Client: The target is a ubiquitin-like domain-containing protein from the liverwort Marchantia polymorpha, and the binder is a 68-residue minibinder.

Target sequence: MASKSGSTRDGDDNDRKNYITIKLMPYYMSDCCEVIMMTDTAVDVNKVVESYSQIHGKDSRALAFVYFGKVMQSGTIKENGLTEGCEVHVVPAELLQSS

Starting binder: PPRRRRMRIYLMLFNAENDEVVIVTVDLLVDDESAEVLEMKFPEGVSEKMIKLAEELIEEVLEELKRR

The predicted pose of the binder on its target:
Amino acid sequence: MASKSGSTRDGDDNDRKNYITIKLMPYYMSDCCEVIMMTDTAVDVNKVVESYSQIHGKDSRALAFVYFGKVMQSGTIKENGLTEGCEVHVVPAELLQSS
Amino acid sequence: PPRRRRMRIYLMLFNAENDEVVIVTVDLLVDDESAEVLEMKFPEGVSEKMIKLAEELIEEVLEELKRR
Repeated sequence: MASKSGSTRDGDDNDRKNYITIKLMPYYMSDCCEVIMMTDTAVDVNKVVESYSQIHGKDSRALAFVYFGKVMQSGTIKENGLTEGCEVHVVPAELLQSS
Repeated sequence: PPRRRRMRIYLMLFNAENDEVVIVTVDLLVDDESAEVLEMKFPEGVSEKMIKLAEELIEEVLEELKRR
């Protein structure tokens, strides 16, 4: 009998059904690619923003992530209302400033 | 006549257990009727479970590309 009392949870994590699929679609940025994301809905959107930016070598503050006209800057995937198969638009942040 | 074209996509898989991101580079060969995976590049040390999740995801992506 092992004396370690750890991790009885090792066998029940990361099933496909615990994740949703989100498409990150770039606009007005010829140097960015579409990214298909599989994520737990409890993940914070700032992690998504940082990861997408890192893939493309960009400052995360230069990009805006837009879903149904709403800029996502905080909260979880779930709190922002993202669901299976949804599309999030990634645009230069400067396009959100109207003057 | 249409020809098969190469495209690159990235899969981002969030590992809920340790808050890490696994980024998989996928090269595809696509045309109007078909989509095939040419290559999937995984980072070092990716678990079998994450590899299976990525393979399941890419199968879903291929099915979407094949629909008309």

What does the site look like?

Consultant: The binder's first strand pairs with the target strand running from Val35 to Thr39. On one side lies a target helix bearing Lys47, Ser51 and Ile55; on the other, the binder's helix faces target Ile36 and Met38. All structures and outcomes here are computed, and none is measured. Residues are the binder's unless I say target, and each variant is made from and compared with the best design so far, the baseline.

Client: What happens with p.Tyr10Lys, p.Glu17Lys and p.Lys52Arg?

Consultant: A predicted loss. Lys10 keeps tyrosine's contacts with target Cys33 and Ile55 but drops Val35. Lys17 removes a like-charge pairing with target Asp13, and Arg52 finds no steady partner. The contacts show no clear cause.

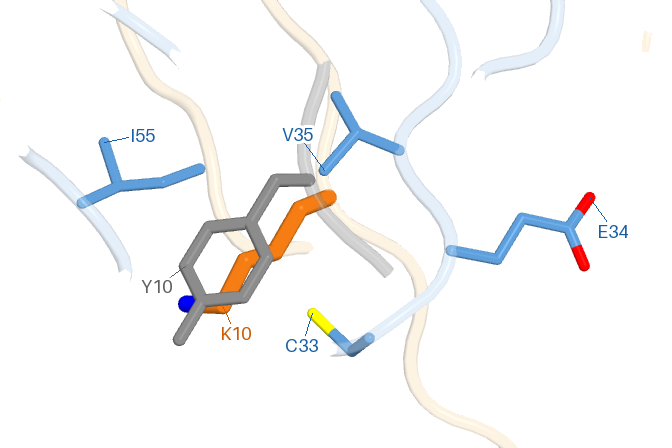
Close-up of p.Tyr10Lys with target Cys33, Val35 and Ile55, the old side chain gray, the new one orange and target residues blue. Each close-up shows one of several predicted models, with close polar atoms joined by dashes; the discussion ignores those that don't recur across predictions.

Client: And p.Leu11Gly, p.Val21Ile and p.Val61Arg?

Consultant: This ranks lower. Leu11 and Val61 both rest against target Ile36, and neither replacement does, which probably uncovers that hydrophobic side chain. Ile21 reaches target Lys47, but the binder shifts and Phe14 loses target Met37.

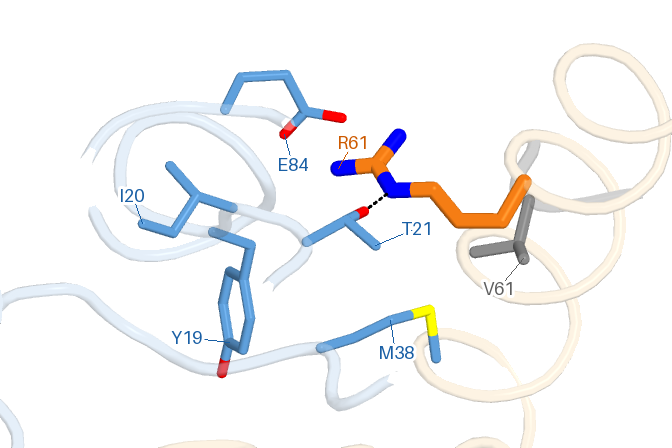
p.Val61Arg near target Thr21 and Met38, with the old binder overlaid on the new pose.

Client: What about p.Leu11Ala, p.Ala16Glu and p.Lys49Glu?

Consultant: Predicted affinity is lower. Glu49 gives up lysine's hydrogen bond to the target Asp13 backbone, and both new glutamates approach target Asp15, suggesting repulsion. Ala11 trades target Ile36 for Met38 as the binder moves.

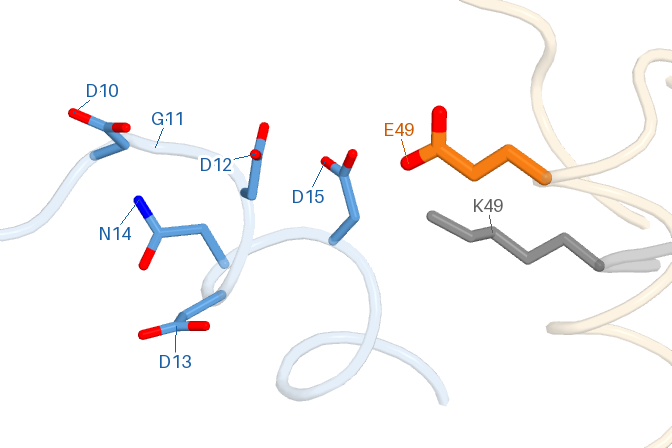
p.Lys49Glu beside target Asp13 and Asp15.

Client: Suppose we take p.Phe14Asn, p.Asp19Glu and p.Leu57Thr.

Consultant: That is a large predicted loss, with no reliable placement of the binder. In the baseline, Phe14 nestles among target Met37, Val43 and Val48, Leu57 covers target Ile36 and Met38, and Asp19 pairs with target Lys47. Smaller, polar residues at 14 and 57 plausibly leave both patches underfilled.

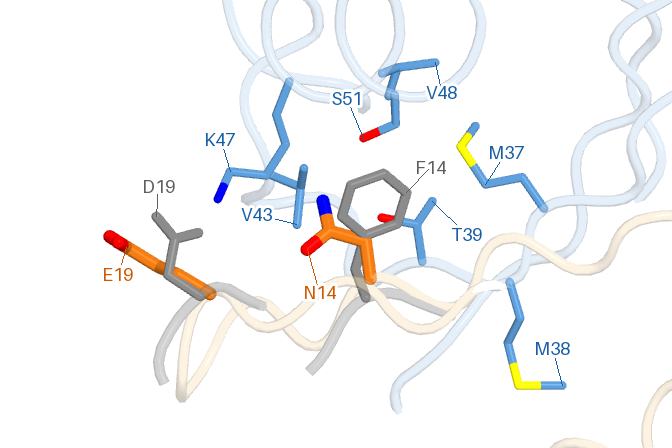
p.Phe14Asn and p.Asp19Glu near target Met37, Val43 and Lys47, overlaid on the earlier pose.

Client: How do p.Met12Lys, p.Met50Tyr and p.Leu57Arg fare?

Consultant: They rank far lower, and the binding mode is uncertain. Met12 normally lies against target Val35, Met37 and Ile55, while Met50 has no steady contact. Charges at 12 and 57 would be costly to bury on hydrophobic surfaces.

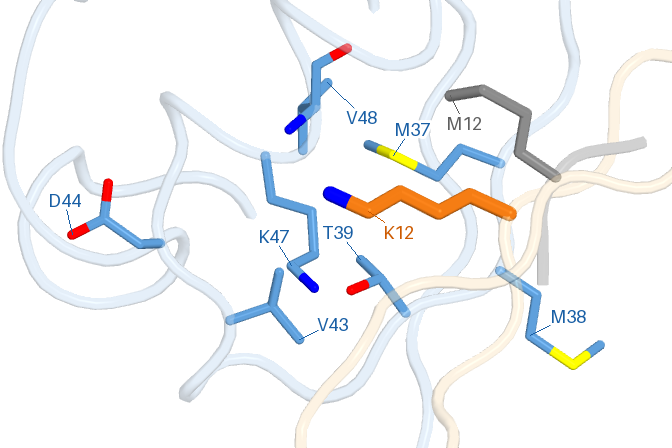
p.Met12Lys near target Met37 and Val48, overlaid on the earlier pose.

Client: What of p.Asn15Asp, p.Val21Thr and p.Lys52Arg?

Consultant: A predicted gain, and all three enter the baseline. Position 52, previously unengaged, forms a salt bridge with target Asp15, which Leu53 now touches too. The binder's Asp15 and Thr21 only graze the target. The bridge may help, though the same arginine made none in the first variant.

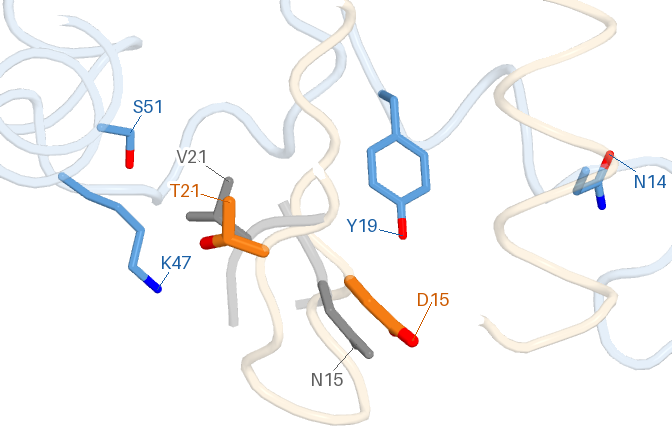
p.Asn15Asp and p.Val21Thr with target Tyr19, Lys47 and Ser51.

Client: From there, p.Phe14Asp, p.Arg52Asn and p.Leu57Phe?

Consultant: Predicted affinity is much lower. Asp14 loses the ring's contacts with target Met37, Thr39 and Lys47, Asn52 drops the salt bridge, and Phe57 leaves target Ile36. The binder shifts and Met12 loses a backbone hydrogen bond, so the strand pairing seems to suffer too.

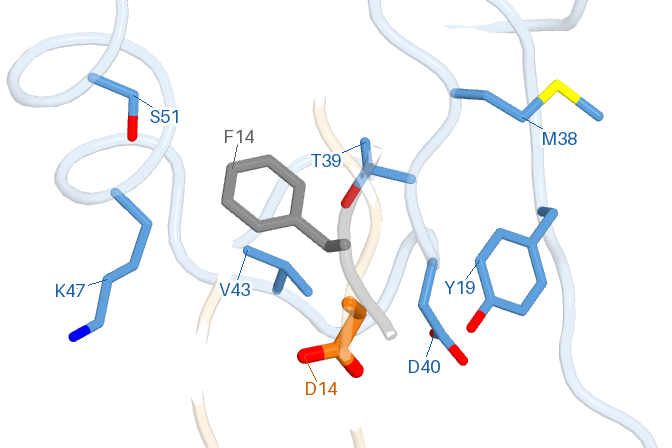
p.Phe14Asp among target Tyr19, Thr39 and Val43.

Client: And p.Leu13Ile, p.Asp15Asn and p.Arg52Lys?

Consultant: The variant ranks lower. Asn15 gains a hydrogen bond to target Tyr19, but Ile13 loosens contact with target Met38. Lys52 fails to hold target Asp15, perhaps lacking arginine's reach and forked tip.

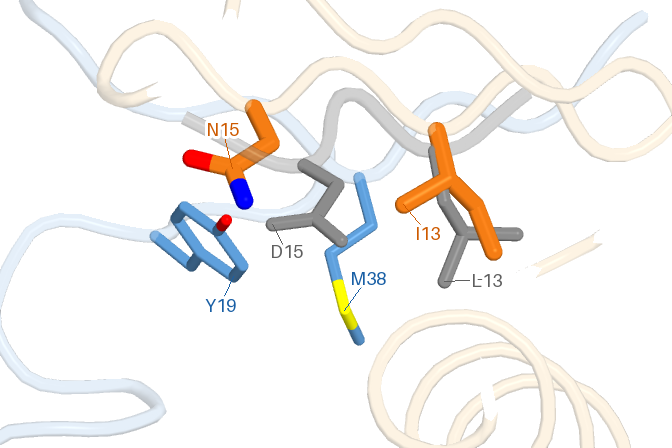
p.Asp15Asn and p.Leu13Ile beside target Tyr19 and Met38.

Client: What comes of p.Met12Tyr, p.Phe14Tyr and p.Glu60Tyr?

Consultant: A large predicted loss, without a dependable pose. Tyrosines at 12 and 14 may crowd the surface around target Met37 and bury hydroxyl groups. Tyr60 also cannot reproduce glutamate's salt bridge with target Arg16.

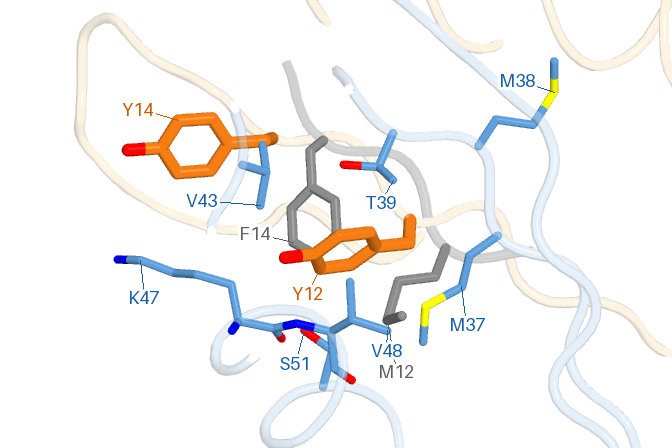
p.Met12Tyr and p.Phe14Tyr with target Met37, Val48 and Ser51.

Client: How about p.Leu11Pro, p.Phe14Trp and p.Glu64Asp?

Consultant: These rank far lower, leaving the binder's position unresolved. Proline lacks a backbone NH and could distort the pairing strand, tryptophan may be oversized for Phe14's niche, and aspartate shortens the side chain that pairs with target Lys23.

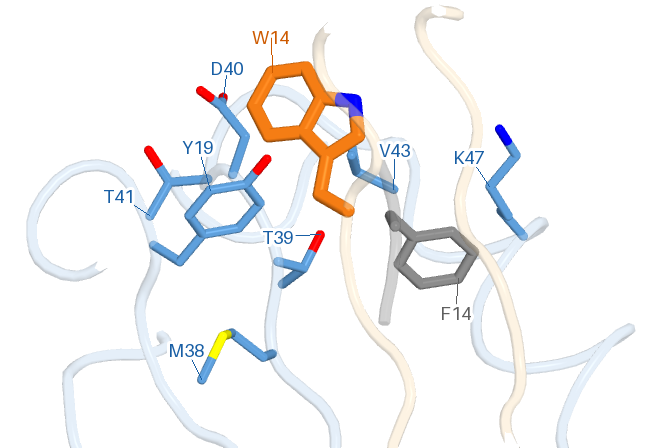
p.Phe14Trp near target Thr39, Val43 and Lys47, overlaid on the earlier pose.

Client: What do p.Ile9Val, p.Tyr10Lys and p.Glu39Asp give?

Consultant: Predicted affinity is higher, so this becomes the baseline. Position 9 moves from target Glu34 to Ile36, a better hydrophobic match. Lys10 holds target Cys33 and Val35 but loses Ile55 and a backbone bond to Glu34; position 39 stays clear. Lys10 also appeared in a loss, so I cannot credit it alone.

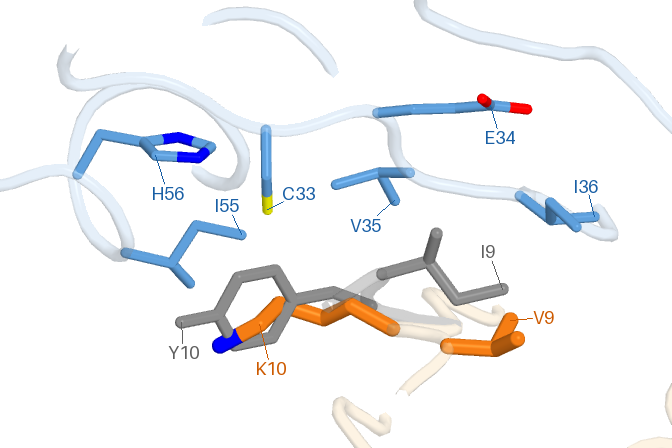
p.Tyr10Lys and p.Ile9Val along target Cys33, Val35 and Ile36.

Client: Now p.Lys49Met, p.Leu57Arg and p.Glu64Gln?

Consultant: The predicted loss is large. Arg57 finds polar partners, including target Glu84, but abandons target Ile36. Met49 loses the hydrogen bond to target Tyr19, and the salt bridges from positions 52 and 64 vanish. The new polar contacts apparently cannot compensate.

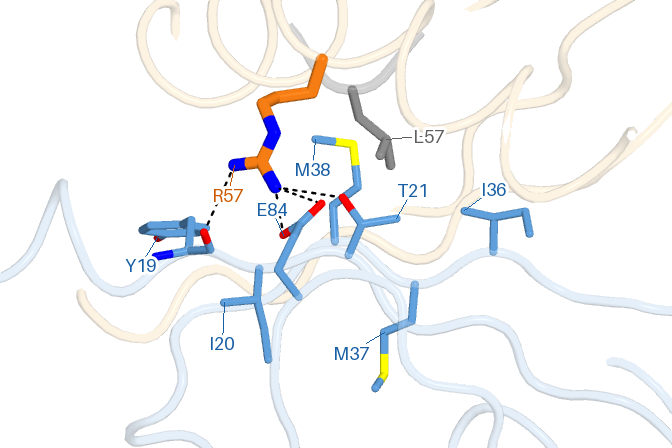
p.Leu57Arg with target Thr21, Ile36, Met38 and Glu84.

Client: And p.Leu11Asp, p.Met12Phe and p.Asp19Glu?

Consultant: This ranks far lower, with no trustworthy arrangement of the pair. Asp11 would put a charge where leucine meets target Ile36, and a rigid Phe12 may not fit where methionine bends between target Val35 and Tyr52. Glu19 keeps its charge but changes its reach.

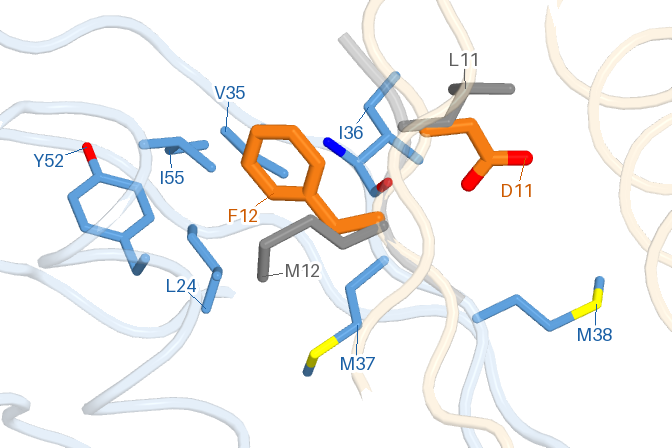
p.Met12Phe and p.Leu11Asp near target Val35, Ile36 and Tyr52, overlaid on the earlier pose.

Client: Where do p.Lys10Tyr, p.Leu13Ile and p.Leu57Phe land?

Consultant: Predicted affinity is much lower, although Tyr10 regains target Ile55. Ile13 only brushes target Met38, and Leu53 loses it. Phe57 again leaves target Ile36, this time toward Arg16 and Tyr19, suggesting that a ring fits leucine's place poorly.

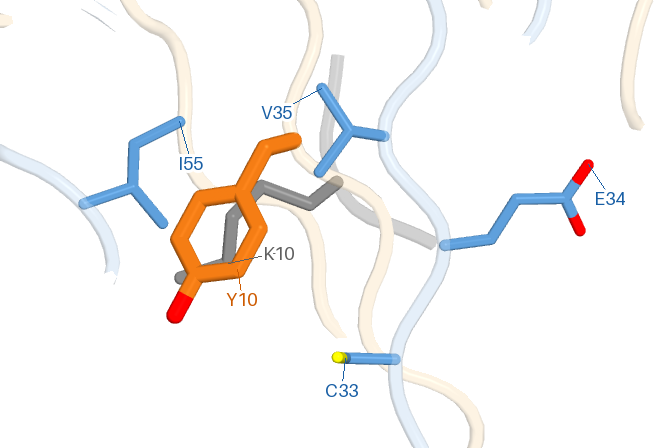
p.Lys10Tyr with target Cys33, Val35 and Ile55.

Client: What about p.Lys10Arg, p.Lys49His and p.Leu53Ser?

Consultant: Another large predicted loss. Arg10 swaps target Val35 for Ile55. Probably more important, Ser53 sheds leucine's broad contact with target Asp15, Arg16, Tyr19 and Met38, while His49 lets go of target Tyr19. Arg52's bridge disappears too.

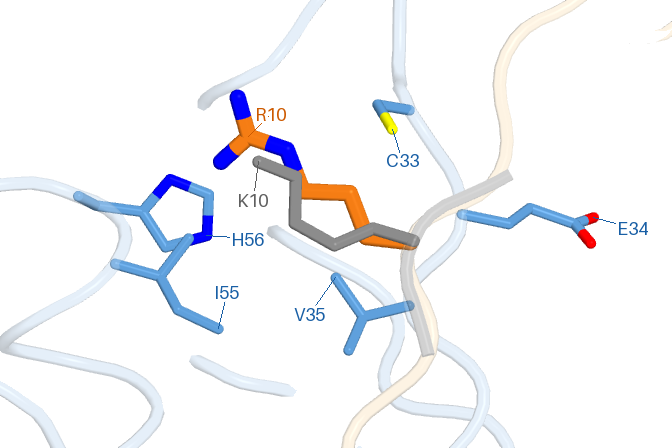
p.Lys10Arg beside target Cys33, Val35 and Ile55.

Client: Then p.Lys10Ser, p.Ala16Lys and p.Arg52Lys?

Consultant: They rank far lower, and no convincing pose emerges. Serine may be too short to cover target Cys33 and Val35, and lysine too long where Ala16 meets target Asp40 and Ala42. The arginine that pairs with target Asp15 is also gone.

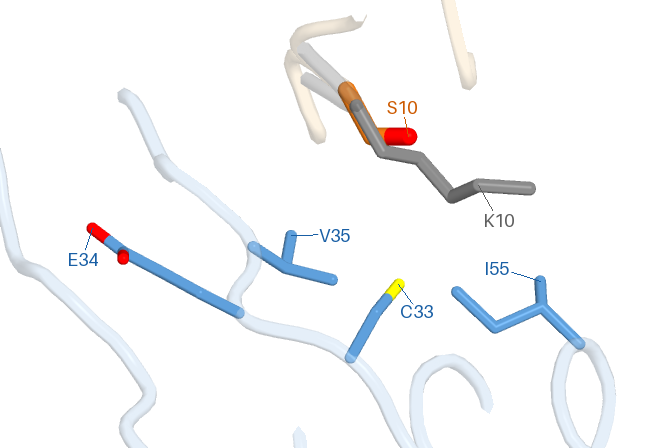
p.Lys10Ser near target Cys33 and Val35, overlaid on the earlier pose.

Client: How do p.Lys10Tyr, p.Met12Ile and p.Glu64Asp do?

Consultant: Predicted affinity falls sharply. The strand slides: Tyr10 takes over Met12's backbone bonds to target Ile36 and Met38, and Ile12 leaves target Val35, Ser51 and Tyr52, perhaps because a branched side chain fits badly there. Asp64 loses target Lys23.

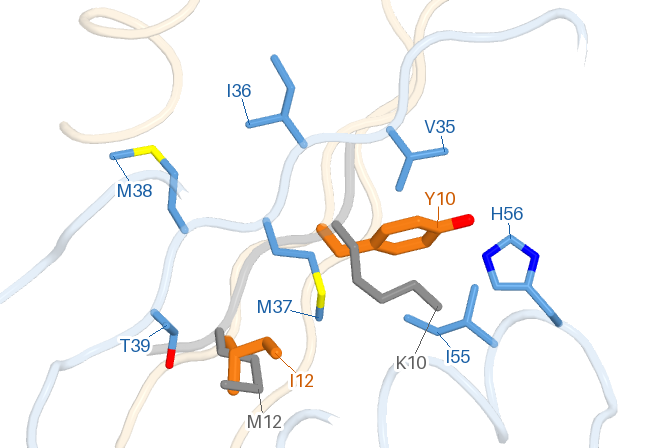
p.Met12Ile and p.Lys10Tyr with target Val35, Met37 and Ile55, the old binder overlaid on the new pose.

Client: And p.Lys10Trp, p.Asp15Tyr and p.Asp19Phe?

Consultant: A large predicted loss, with a similar slide. Trp10 bonds to the target Met38 backbone, and Met12 loses target Val35. Neither Tyr15 nor Phe19 engages steadily, forfeiting a hydrogen bond to target Tyr19 and the salt bridge with target Lys47.

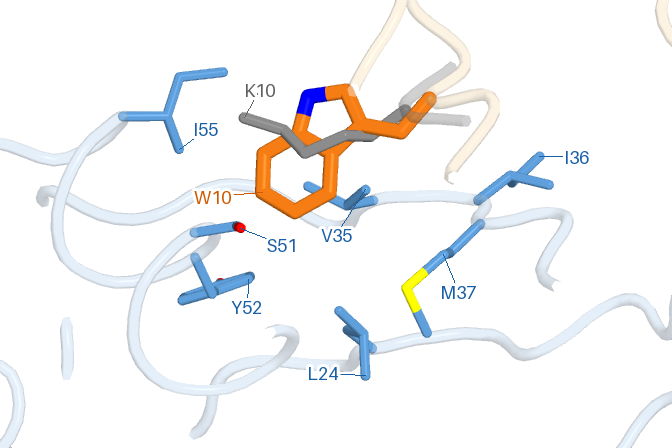
p.Lys10Trp near target Val35 and Ile55, with the old binder overlaid on the new pose.

Client: What happens with p.Pro2Ser, p.Leu13Val and p.Glu56Ile?

Consultant: This ranks higher and is carried forward. Ile56 settles against target Arg16, which glutamate only skimmed, plausibly using arginine's nonpolar stem. Val13 eases off target Met38, and position 2 stays away from the interface. Met12 gains target Ile55 and Leu57 gains target Met37, though no mutation is isolated as the cause.

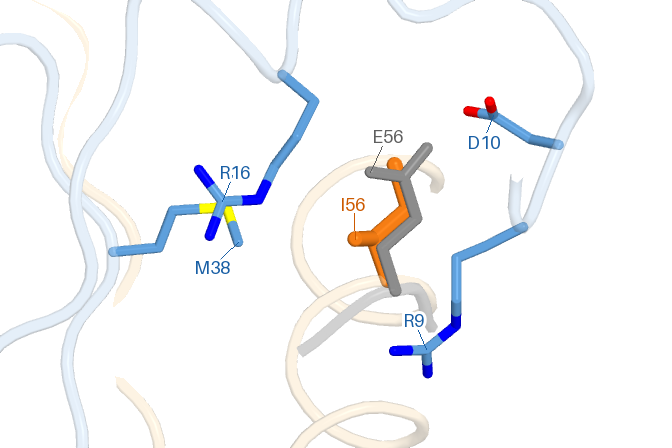
p.Glu56Ile beside target Arg16 and Met38.

Client: Which design is best overall?

Consultant: That one, which ranks far higher than the start and has a confidently predicted interface. Its sequence is: PSRRRRMRVKLMVFDAENDETVIVTVDLLVDDESAEVLDMKFPEGVSEKMIRLAEILIEEVLEELKRR

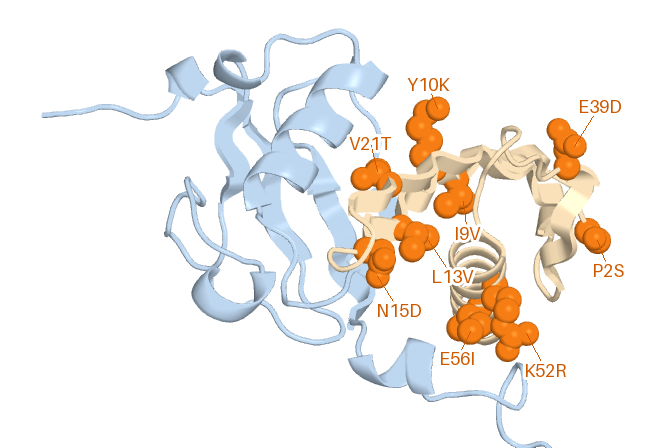
The final complex, with the target pale blue, the binder pale orange and side chains that differ from the start as orange spheres.

Client: So what does this target want from a binder?

Consultant: The predictions favor a strand held in register, with binder positions 10, 12 and 14 making backbone bonds to target Ile36, Met38 and Asp40. They favor flexible Met12 and aromatic Phe14 around target Met37, and Leu57 over target Ile36 and Met38. Every variant replacing one of those three ranks far lower, though always with other mutations present.

Around that core, they favor hydrophobic Leu53, Ile56 and Val61, a small Ala16, and Lys49 bonding to target Tyr19. Acidic Asp19, Glu60 and Glu64 complement target Lys47, Arg16 and Lys23. Lys10 and Arg52 remain, but their value is less certain, and Arg52's bridge is absent from the final interface.

They disfavor charged or bulkier residues in the core, proline in the pairing strand, uncovering target Ile36, and added acids near target Asp15.